A phenylalanine just past a glycine-glycine turn is the landmark of this site on a bacterial four-helix bundle protein. It sits near one end of a helical surface that mixes hydrophobic side chains with lysine and arginine.

Target sequence: MLSSFKDLVVWQKSMDLAVQIYSLCKKLPIDEQFGISTQMKRSVVSISSNIAEGFKRGGPKEFRQFLIIAQGSAAELESQILLCQRIFQIEI

Starting 64-residue minibinder: MIKSVRAFLIPLSDDDDDDDNFAFGLPFDDDGKAVVMKAPNGDLSDIEIEEFDSAEEFLEKYKK

This is the structural model for those sequences.
Amino acid sequence: MLSSFKDLVVWQKSMDLAVQIYSLCKKLPIDEQFGISTQMKRSVVSISSNIAEGFKRGGPKEFRQFLIIAQGSAAELESQILLCQRIFQIEI
Amino acid sequence: MIKSVRAFLIPLSDDDDDDDNFAFGLPFDDDGKAVVMKAPNGDLSDIEIEEFDSAEEFLEKYKK
């Protein structure tokens, strides 16, 4: 029986993704530290935060609502990664 | 290496008004397992974990 959001594999994977995004952002030009880098960090942190908060609230309907937000944040992040690739011509 | 970022929220019930039965997946690319968390009866004590060998296998089962 799961007792914490830390036991959710989807949360664990979202945390691994966040580490990768922060590493990517270190490779971006310094003048982007307040632009797309900030946006990507916000989006990826939102994925894991909403999984955790949704689980902690304890009801499936509430959990689903937070997972909808996490899904939207994932879509935002994917768009930001694609933009980053086009602007800076880097592999992620 | 990040190849894609995808998250899926999939209803498990034929009833469009049933928000309590769902699967949530955050599959990654080819070399990682895709993992889905399911709440088949709308109860978080009943959460099930399902693993797939790839994102493609997950999408084949659950794609709309």

All structures and outcomes here come from computation, not from experiment.

The binder lays its strands across the target's helices, with its Met37 and Leu44 meeting that landmark, target Phe63. Mutations are always in the binder, and each trial starts from the baseline, meaning the best design so far.

## Trial 1: Positions 20 and 35

Asp20Tyr changes a loop residue that grazes target Pro60 and Lys61, while Val35Trp changes a third-strand residue resting on target Val9 and Lys13. With this pair in the binder, the prediction is poorer binding than the baseline.

The variant cannot be placed reliably on the target, so its contacts are unknown. Tryptophan may simply be too big for the space between strand and helix.

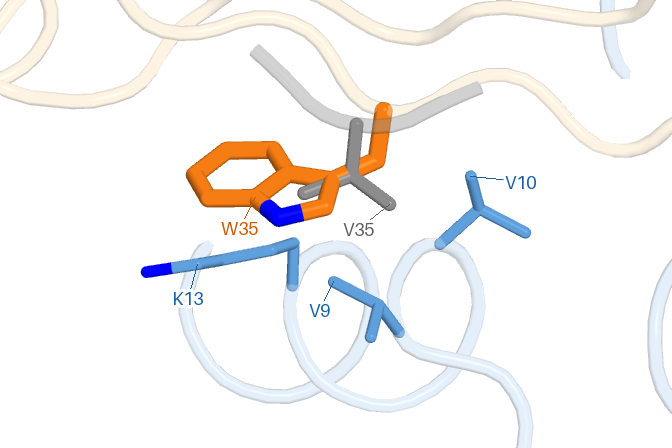
Val35Trp beside target Val9, Val10 and Lys13, with the old side chain gray, the new one orange and target residues blue. In every panel, a dashed line is a polar contact in that particular model; the text follows the consensus of the predictions, so the two can differ.

## Trial 2: Positions 1, 9 and 37

The mutations are Met1Ile, Leu9Tyr and Met37Trp. Binder Met1 touches target Ile92, first-strand Leu9 lies against target Arg64, Leu67 and Ile68, and third-strand Met37 meets target Leu8, Val10 and Phe63. It seems that this set, placed in the baseline, is unfavorable to predicted binding.

No trustworthy complex emerges. Rigid rings could crowd surfaces that the slimmer originals already cover.

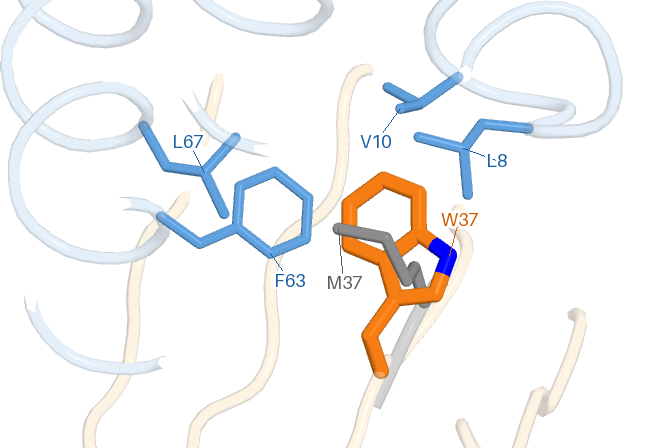
Met37Trp with target Leu8, Val10, Phe63 and Leu67.

## Trial 3: Positions 9, 24 and 37

Leu9Arg and Met37Phe alter the same two strand contacts, and Phe24Leu removes a second-strand ring from target Val10, Ile51 and Leu67. By the model's reckoning, this variant is a much weaker binder than the baseline.

Its binding geometry is unresolved. Putting a charge beside target Leu67 and Ile68 while reshaping two nearby side chains plausibly disrupts the hydrophobic center.

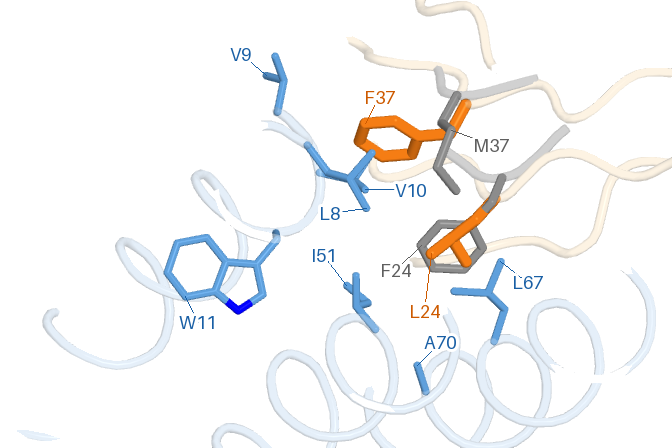
Met37Phe and Phe24Leu, with the variant laid onto the earlier design's pose, near target Leu8, Val10, Ile51 and Leu67.

## Trial 4: Positions 26 and 44

Leu26Ile changes a second-strand contact with target Lys13 and Ser14, and Leu44Ser changes a loop contact with target Phe55, Gly58 and Phe63. With both in place, expect a poorer binder than the baseline.

The model finds no convincing placement. Isoleucine's earlier branch may fit less well, or serine may give up useful nonpolar surface.

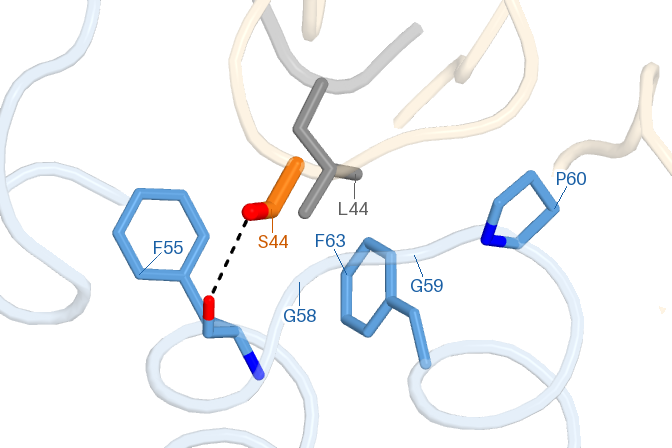
Leu44Ser with target Phe55, Gly58, Pro60 and Phe63.

## Trial 5: Positions 8, 35 and 49

This trial combines Phe8Tyr, Val35Ala and Ile49Asn. Binder Phe8 only brushes target Gln71, Val35 sits on target Val9 and Lys13, and fourth-strand Ile49 also touches target Val9. The combination seems strongly favorable to predicted binding, and it becomes the baseline.

Asn49 keeps the contact with target Val9 and hydrogen-bonds to the backbone of target Asp7 and Val9. Ala35 adds target Val10 to its contacts, while Tyr8 stays marginal. Elsewhere, salt bridges form from binder Arg6 to target Glu78, and from binder Asp19 and Asp20 to target Lys61.

My reading is that alanine lets the sheet settle closer while the asparagine amide secures its edge, though neither mutation is tested alone.

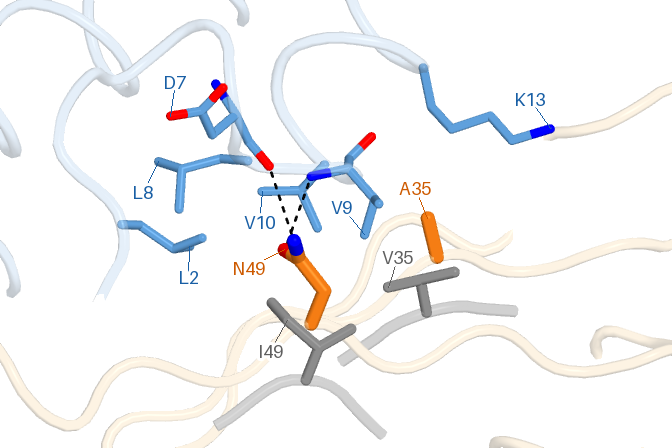
Val35Ala and Ile49Asn with target Asp7, Val9, Val10 and Lys13.

## Trial 6: Positions 6 and 28

Arg6Ala replaces the salt-bridge partner of target Glu78, and Phe28Pro replaces a second-strand ring lying on target Lys13 and Leu17. The model rates this variant a weaker binder than the baseline.

Ala6 hardly reaches target Glu78, Pro28 only skims target Lys13, and binder Asp20 loses its salt bridge to target Lys61. The lost charge pairs and the lost ring contacts could both contribute.

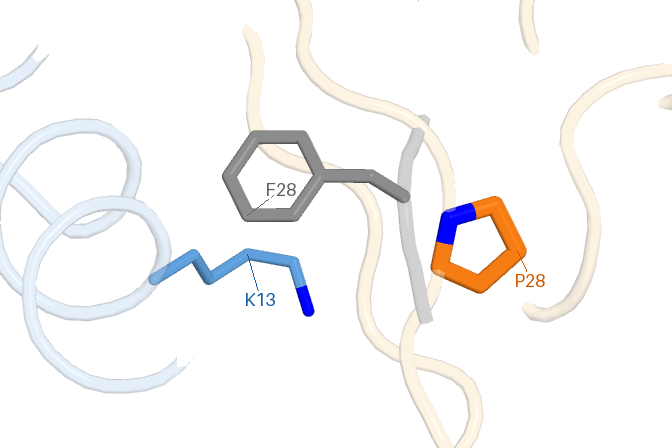
Phe28Pro near target Lys13, with the old binder laid onto the new pose.

## Trial 7: Positions 8, 9 and 37

Tyr8Phe, at the fringe of target Gln71, comes with Leu9Pro and Met37Leu. Binder Leu9 contacts target Arg64, Leu67 and Ile68, and Met37 now contacts target Val10, Phe63 and Leu67. With these three in the binder, the prediction is far poorer binding than the baseline.

There is no dependable pose to inspect. Proline is a natural suspect, since it lacks a backbone NH and tends to distort strands.

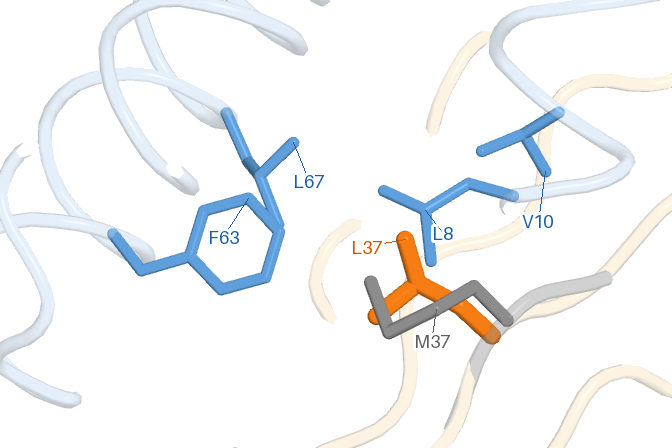
Met37Leu with target Leu8, Val10, Phe63 and Leu67.

## Trial 8: Positions 8, 9 and 24

Tyr8Phe and Leu9Met revisit those first-strand sites, joined by Phe24Ile at the contact with target Val10, Ile51 and Leu67. It seems that this set, placed in the baseline, is very unfavorable to modelled binding.

Again the complex is uncertain. Both aliphatic replacements for binder Phe24 accompany large losses, which suggests that the ring matters, but Leu9 changes each time too.

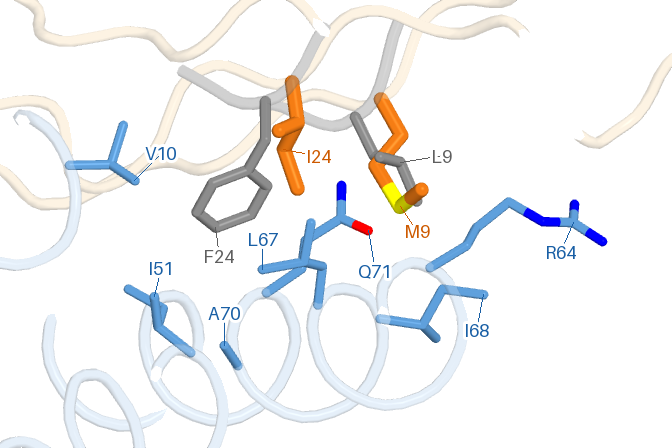
Leu9Met and Phe24Ile with target Val10, Ile51, Arg64, Leu67 and Ile68.

## Trial 9: Positions 27 and 44

Pro27Ser changes a second-strand residue with no consistent target contact. Leu44Glu changes the loop residue covering target Gly58, Gly59, Pro60 and Phe63. By the model's reckoning, this variant binds more strongly than the baseline, and both mutations carry forward.

Ser27 just grazes target Lys13, and Glu44 retains only target Gly58. Binder Phe22 gains target Phe63, and binder Val5 trades packing for a backbone hydrogen bond to target Glu78. Since position 44 loses contacts, the benefit may come from relieving the strand of its proline.

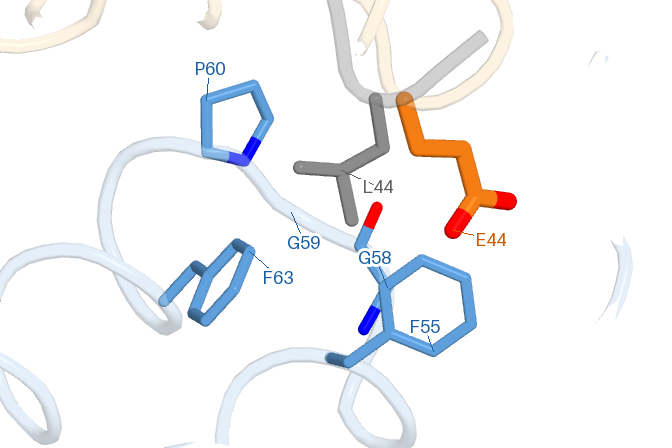
Leu44Glu with target Gly58, Gly59, Pro60 and Phe63.

## Trial 10: Positions 1 and 28

Met1Phe alters the terminal contact with target Glu91 and Ile92, and Phe28Tyr adds a hydroxyl to the ring against target Lys13, Asp16 and Leu17. With this pair, expect a poorer binder than the baseline.

Phe1 keeps the same partners. Tyr28 hydrogen-bonds to the backbone of target Lys13 and Leu17 but loses target Asp16. A helical backbone is already largely hydrogen-bonded, so the new bonds may not repay the cost of stripping water from the hydroxyl.

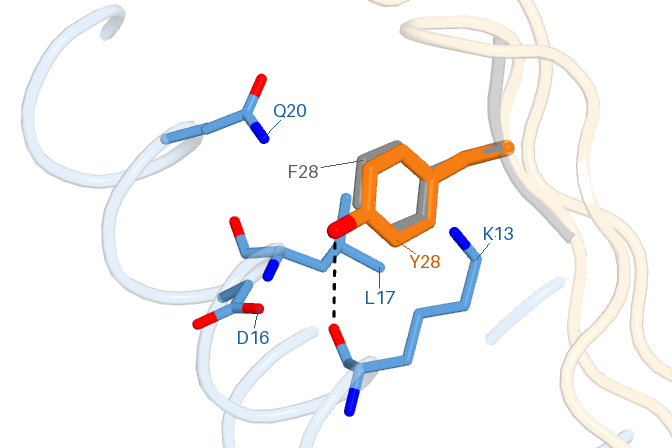
Phe28Tyr with target Lys13, Asp16, Leu17 and Gln20.

## Trial 11: Positions 7, 19 and 42

Here the mutations are Ala7Thr, Asp19Tyr and Gly42Met. Binder Ala7 hydrogen-bonds through its backbone to target Gln71, Asp19 lies against target Lys61 and Arg64, and Gly42 brushes target Pro60. Together they seem unfavorable to predicted binding.

Thr7 still bonds to target Gln71, Tyr19 keeps only target Arg64, and Met42 reaches target Pro60 and Phe63. Losing a negative charge beside basic residues, or a flexible loop glycine, may outweigh the added packing.

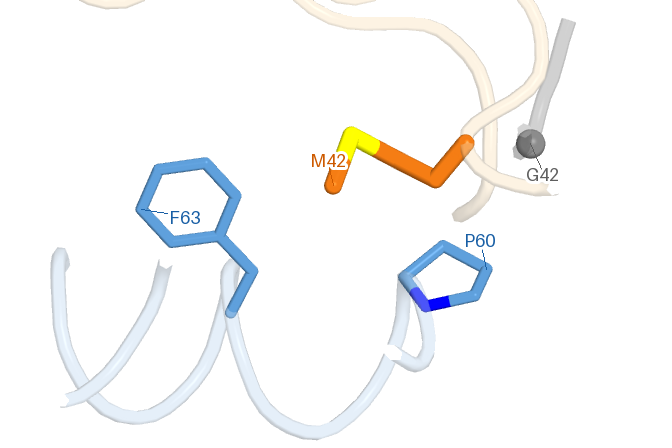
Gly42Met with target Pro60 and Phe63.

## Trial 12: Positions 20, 26 and 30

Asp20Ser changes a contact with target Pro60, Leu26Gly removes the side chain on target Lys13 and Ser14, and Asp30Tyr changes a loop residue with no regular target partner. The model rates this variant a much weaker binder than the baseline.

Ser20 keeps target Pro60 and Tyr30 finds target Gln20, but Gly26 makes no lasting contact, and binder Phe24 loses target Val10. Glycine probably leaves a gap in the interface and loosens the strand.

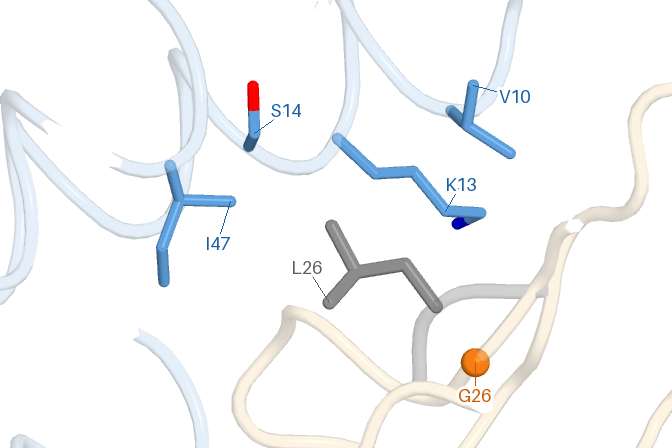
Leu26Gly with target Val10, Lys13, Ser14 and Ile47.

## Trial 13: Positions 34 and 39

Ala34Val and Ala39Leu enlarge two third-strand residues, neither in steady contact with the target. With these in the binder, the prediction is better binding than the baseline, and both are kept.

Leu39 now reaches target Pro60, whose nonpolar ring suits a leucine. Val34 stays off the target, although valine's preference for strands could steady the sheet.

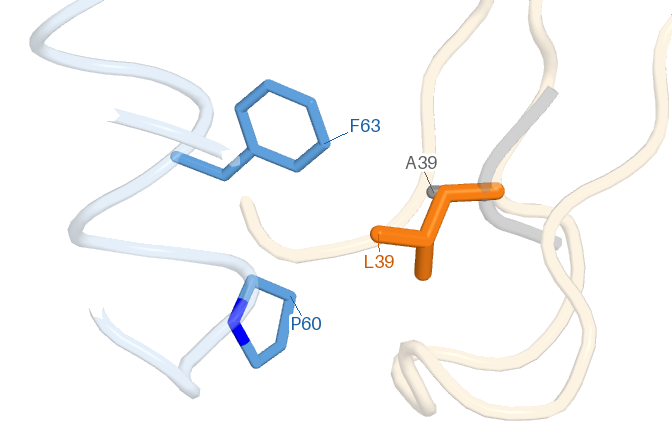
Ala39Leu with target Pro60 and Phe63.

## Trial 14: Positions 35, 42 and 44

Ala35Leu enlarges the residue against target Val9, Val10 and Lys13. Gly42Val and Glu44Trp change loop residues that skim target Pro60 and touch target Gly58, respectively. It seems that this set, placed in the baseline, is strongly unfavorable to predicted binding.

Trp44 spreads over target Phe55, Gly58, Gly59, Pro60 and Phe63, while Val42 has no stable contact. Leu35 retains only a faint touch on target Val10. A larger residue making less contact suggests that it no longer fits and pushes the strand away.

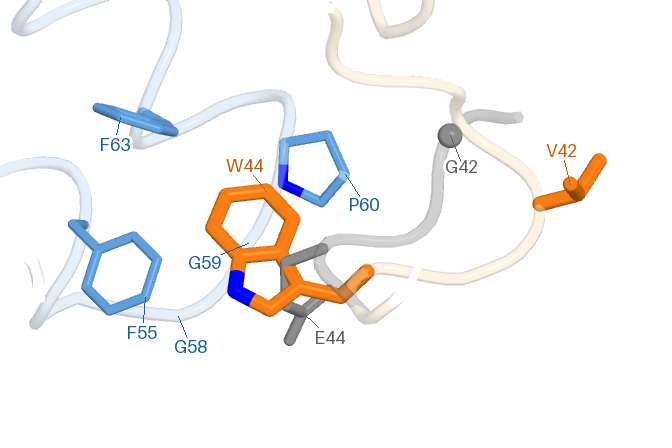
Glu44Trp and Gly42Val with target Phe55, Gly58, Pro60 and Phe63.

## Trial 15: Positions 26 and 49

Leu26Thr shortens the side chain on target Lys13 and Ser14, and Asn49Phe replaces the amide bonded to the backbone of target Asp7 and Val9. By the model's reckoning, this variant binds far more weakly than the baseline.

Thr26 touches target Val10 instead, and Phe49 rests on target Val9 without hydrogen bonds. Binder Ala35 also loses target Val9. A ring apparently cannot stand in for the amide, though threonine may share the blame.

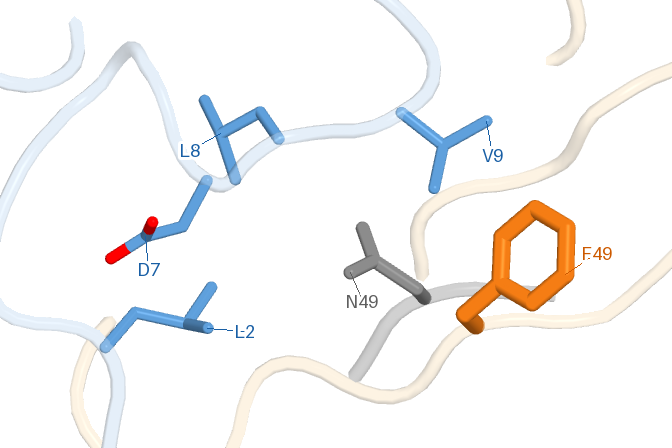
Asn49Phe with target Leu2, Asp7, Leu8 and Val9.

## Trial 16: Positions 39 and 49

Leu39Gly removes the side chain on target Pro60, and Asn49Tyr replaces the same backbone-binding amide. With both in place, expect a much poorer binder than the baseline.

Gly39 loses touch with the target, and Tyr49 contacts target Val9 without the backbone bonds. Binder Ala35 slips off target Val9 and Val10. Tyrosine's hydroxyl probably sits too far out to do asparagine's job.

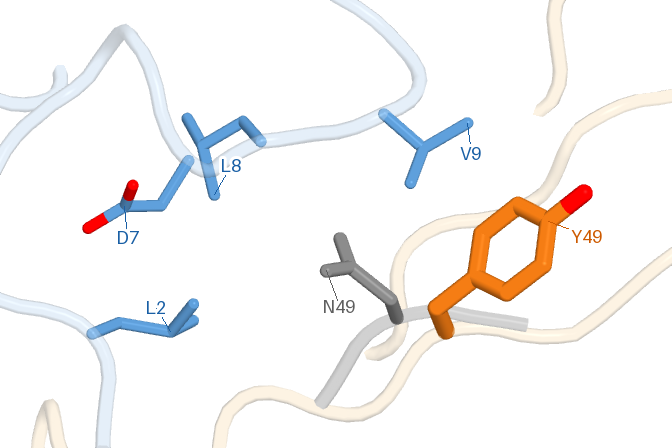
Asn49Tyr with target Leu2, Asp7, Leu8 and Val9.

## Trial 17: Positions 35 and 49

Asn49Tyr now comes with Ala35Gly, which deletes the methyl group against target Val9, Val10 and Lys13. This pair seems unfavorable to modelled binding.

Tyr49 again lacks the hydrogen bonds, and Gly35 only grazes target Val10 and Lys13. Glycine may be too small here, but the tyrosine alone could account for the loss.

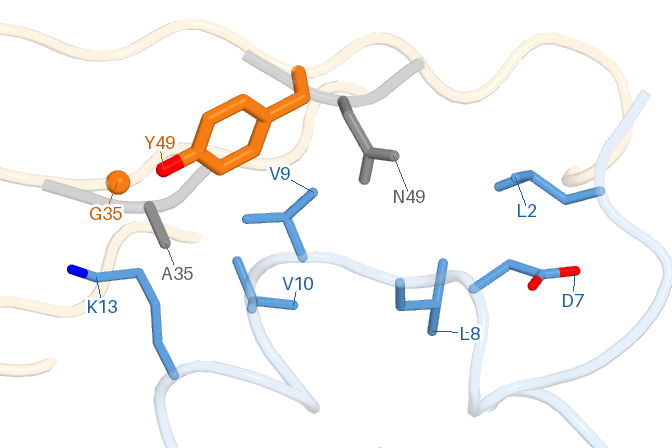
Asn49Tyr and Ala35Gly with target Asp7, Val9, Val10 and Lys13.

## Trial 18: Positions 23 and 44

Ala23Val changes a second-strand residue with no persistent target contact. Glu44Leu restores the original leucine where glutamate touches only target Gly58. The model rates this variant a stronger binder than the baseline, and both mutations are kept.

Leu44 again covers target Gly58, Gly59, Pro60 and Phe63, and binder Met37 regains target Leu8. Val23 stays off the target and may support the strand. Leucine looks suited to this nonpolar patch, but the opposite swap is part of the gain in trial 9, so the accompanying strand mutations may matter more.

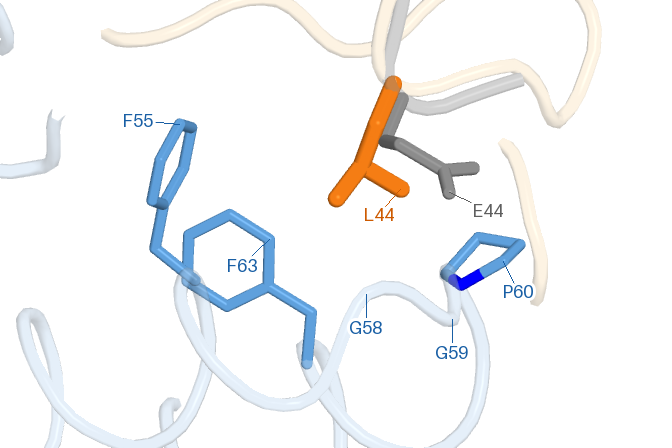
Glu44Leu with target Gly58, Gly59, Pro60 and Phe63.

## What this target wants

The best design overall is the trial 18 variant, predicted to bind far better than the start. It carries Phe8Tyr, Ala23Val, Pro27Ser, Ala34Val, Val35Ala, Ala39Leu and Ile49Asn, and its interface is modelled with confidence.

Final sequence: MIKSVRAYLIPLSDDDDDDDNFVFGLSFDDDGKVAVMKLPNGDLSDIENEEFDSAEEFLEKYKK

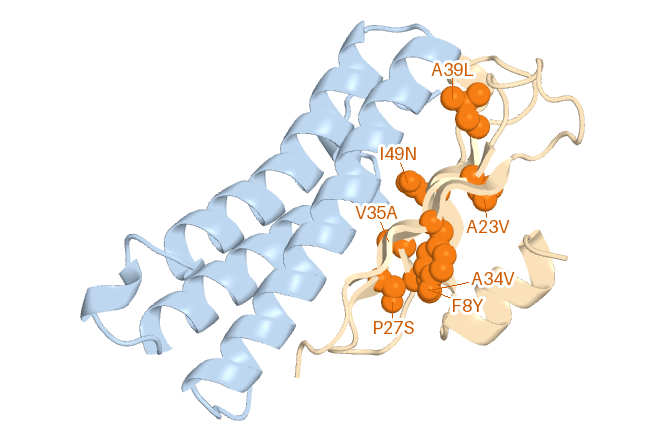
The whole final complex, with the target pale blue, the binder pale orange and side chains that differ from the start as orange spheres.

Every trial changes several residues, so preferences at single positions are inferences. The predictions favor a hydrophobic sheet face in which binder Leu9, Phe22, Phe24 and Met37 cover the patch around target Val10, Phe63 and Leu67. Binder Leu26 and Phe28 extend that face along target Lys13, and Leu39 and Leu44 cover the turn at target Pro60.

Near target Val9, they favor alanine at binder position 35 and an asparagine at 49 that can hydrogen-bond to the target backbone. At the rim, the favored design pairs binder Arg6 with target Glu78, Asp19 with target Lys61, and Asp31 with target Lys13. Valines at binder positions 23 and 34 and serine in place of proline at 27 may help by supporting the sheet.

The predictions argue against bulk at binder position 35, aromatics at 49, losing the ring at 24, replacing Leu9, Leu26 or Met37, and putting glycine or proline into the contacting strands.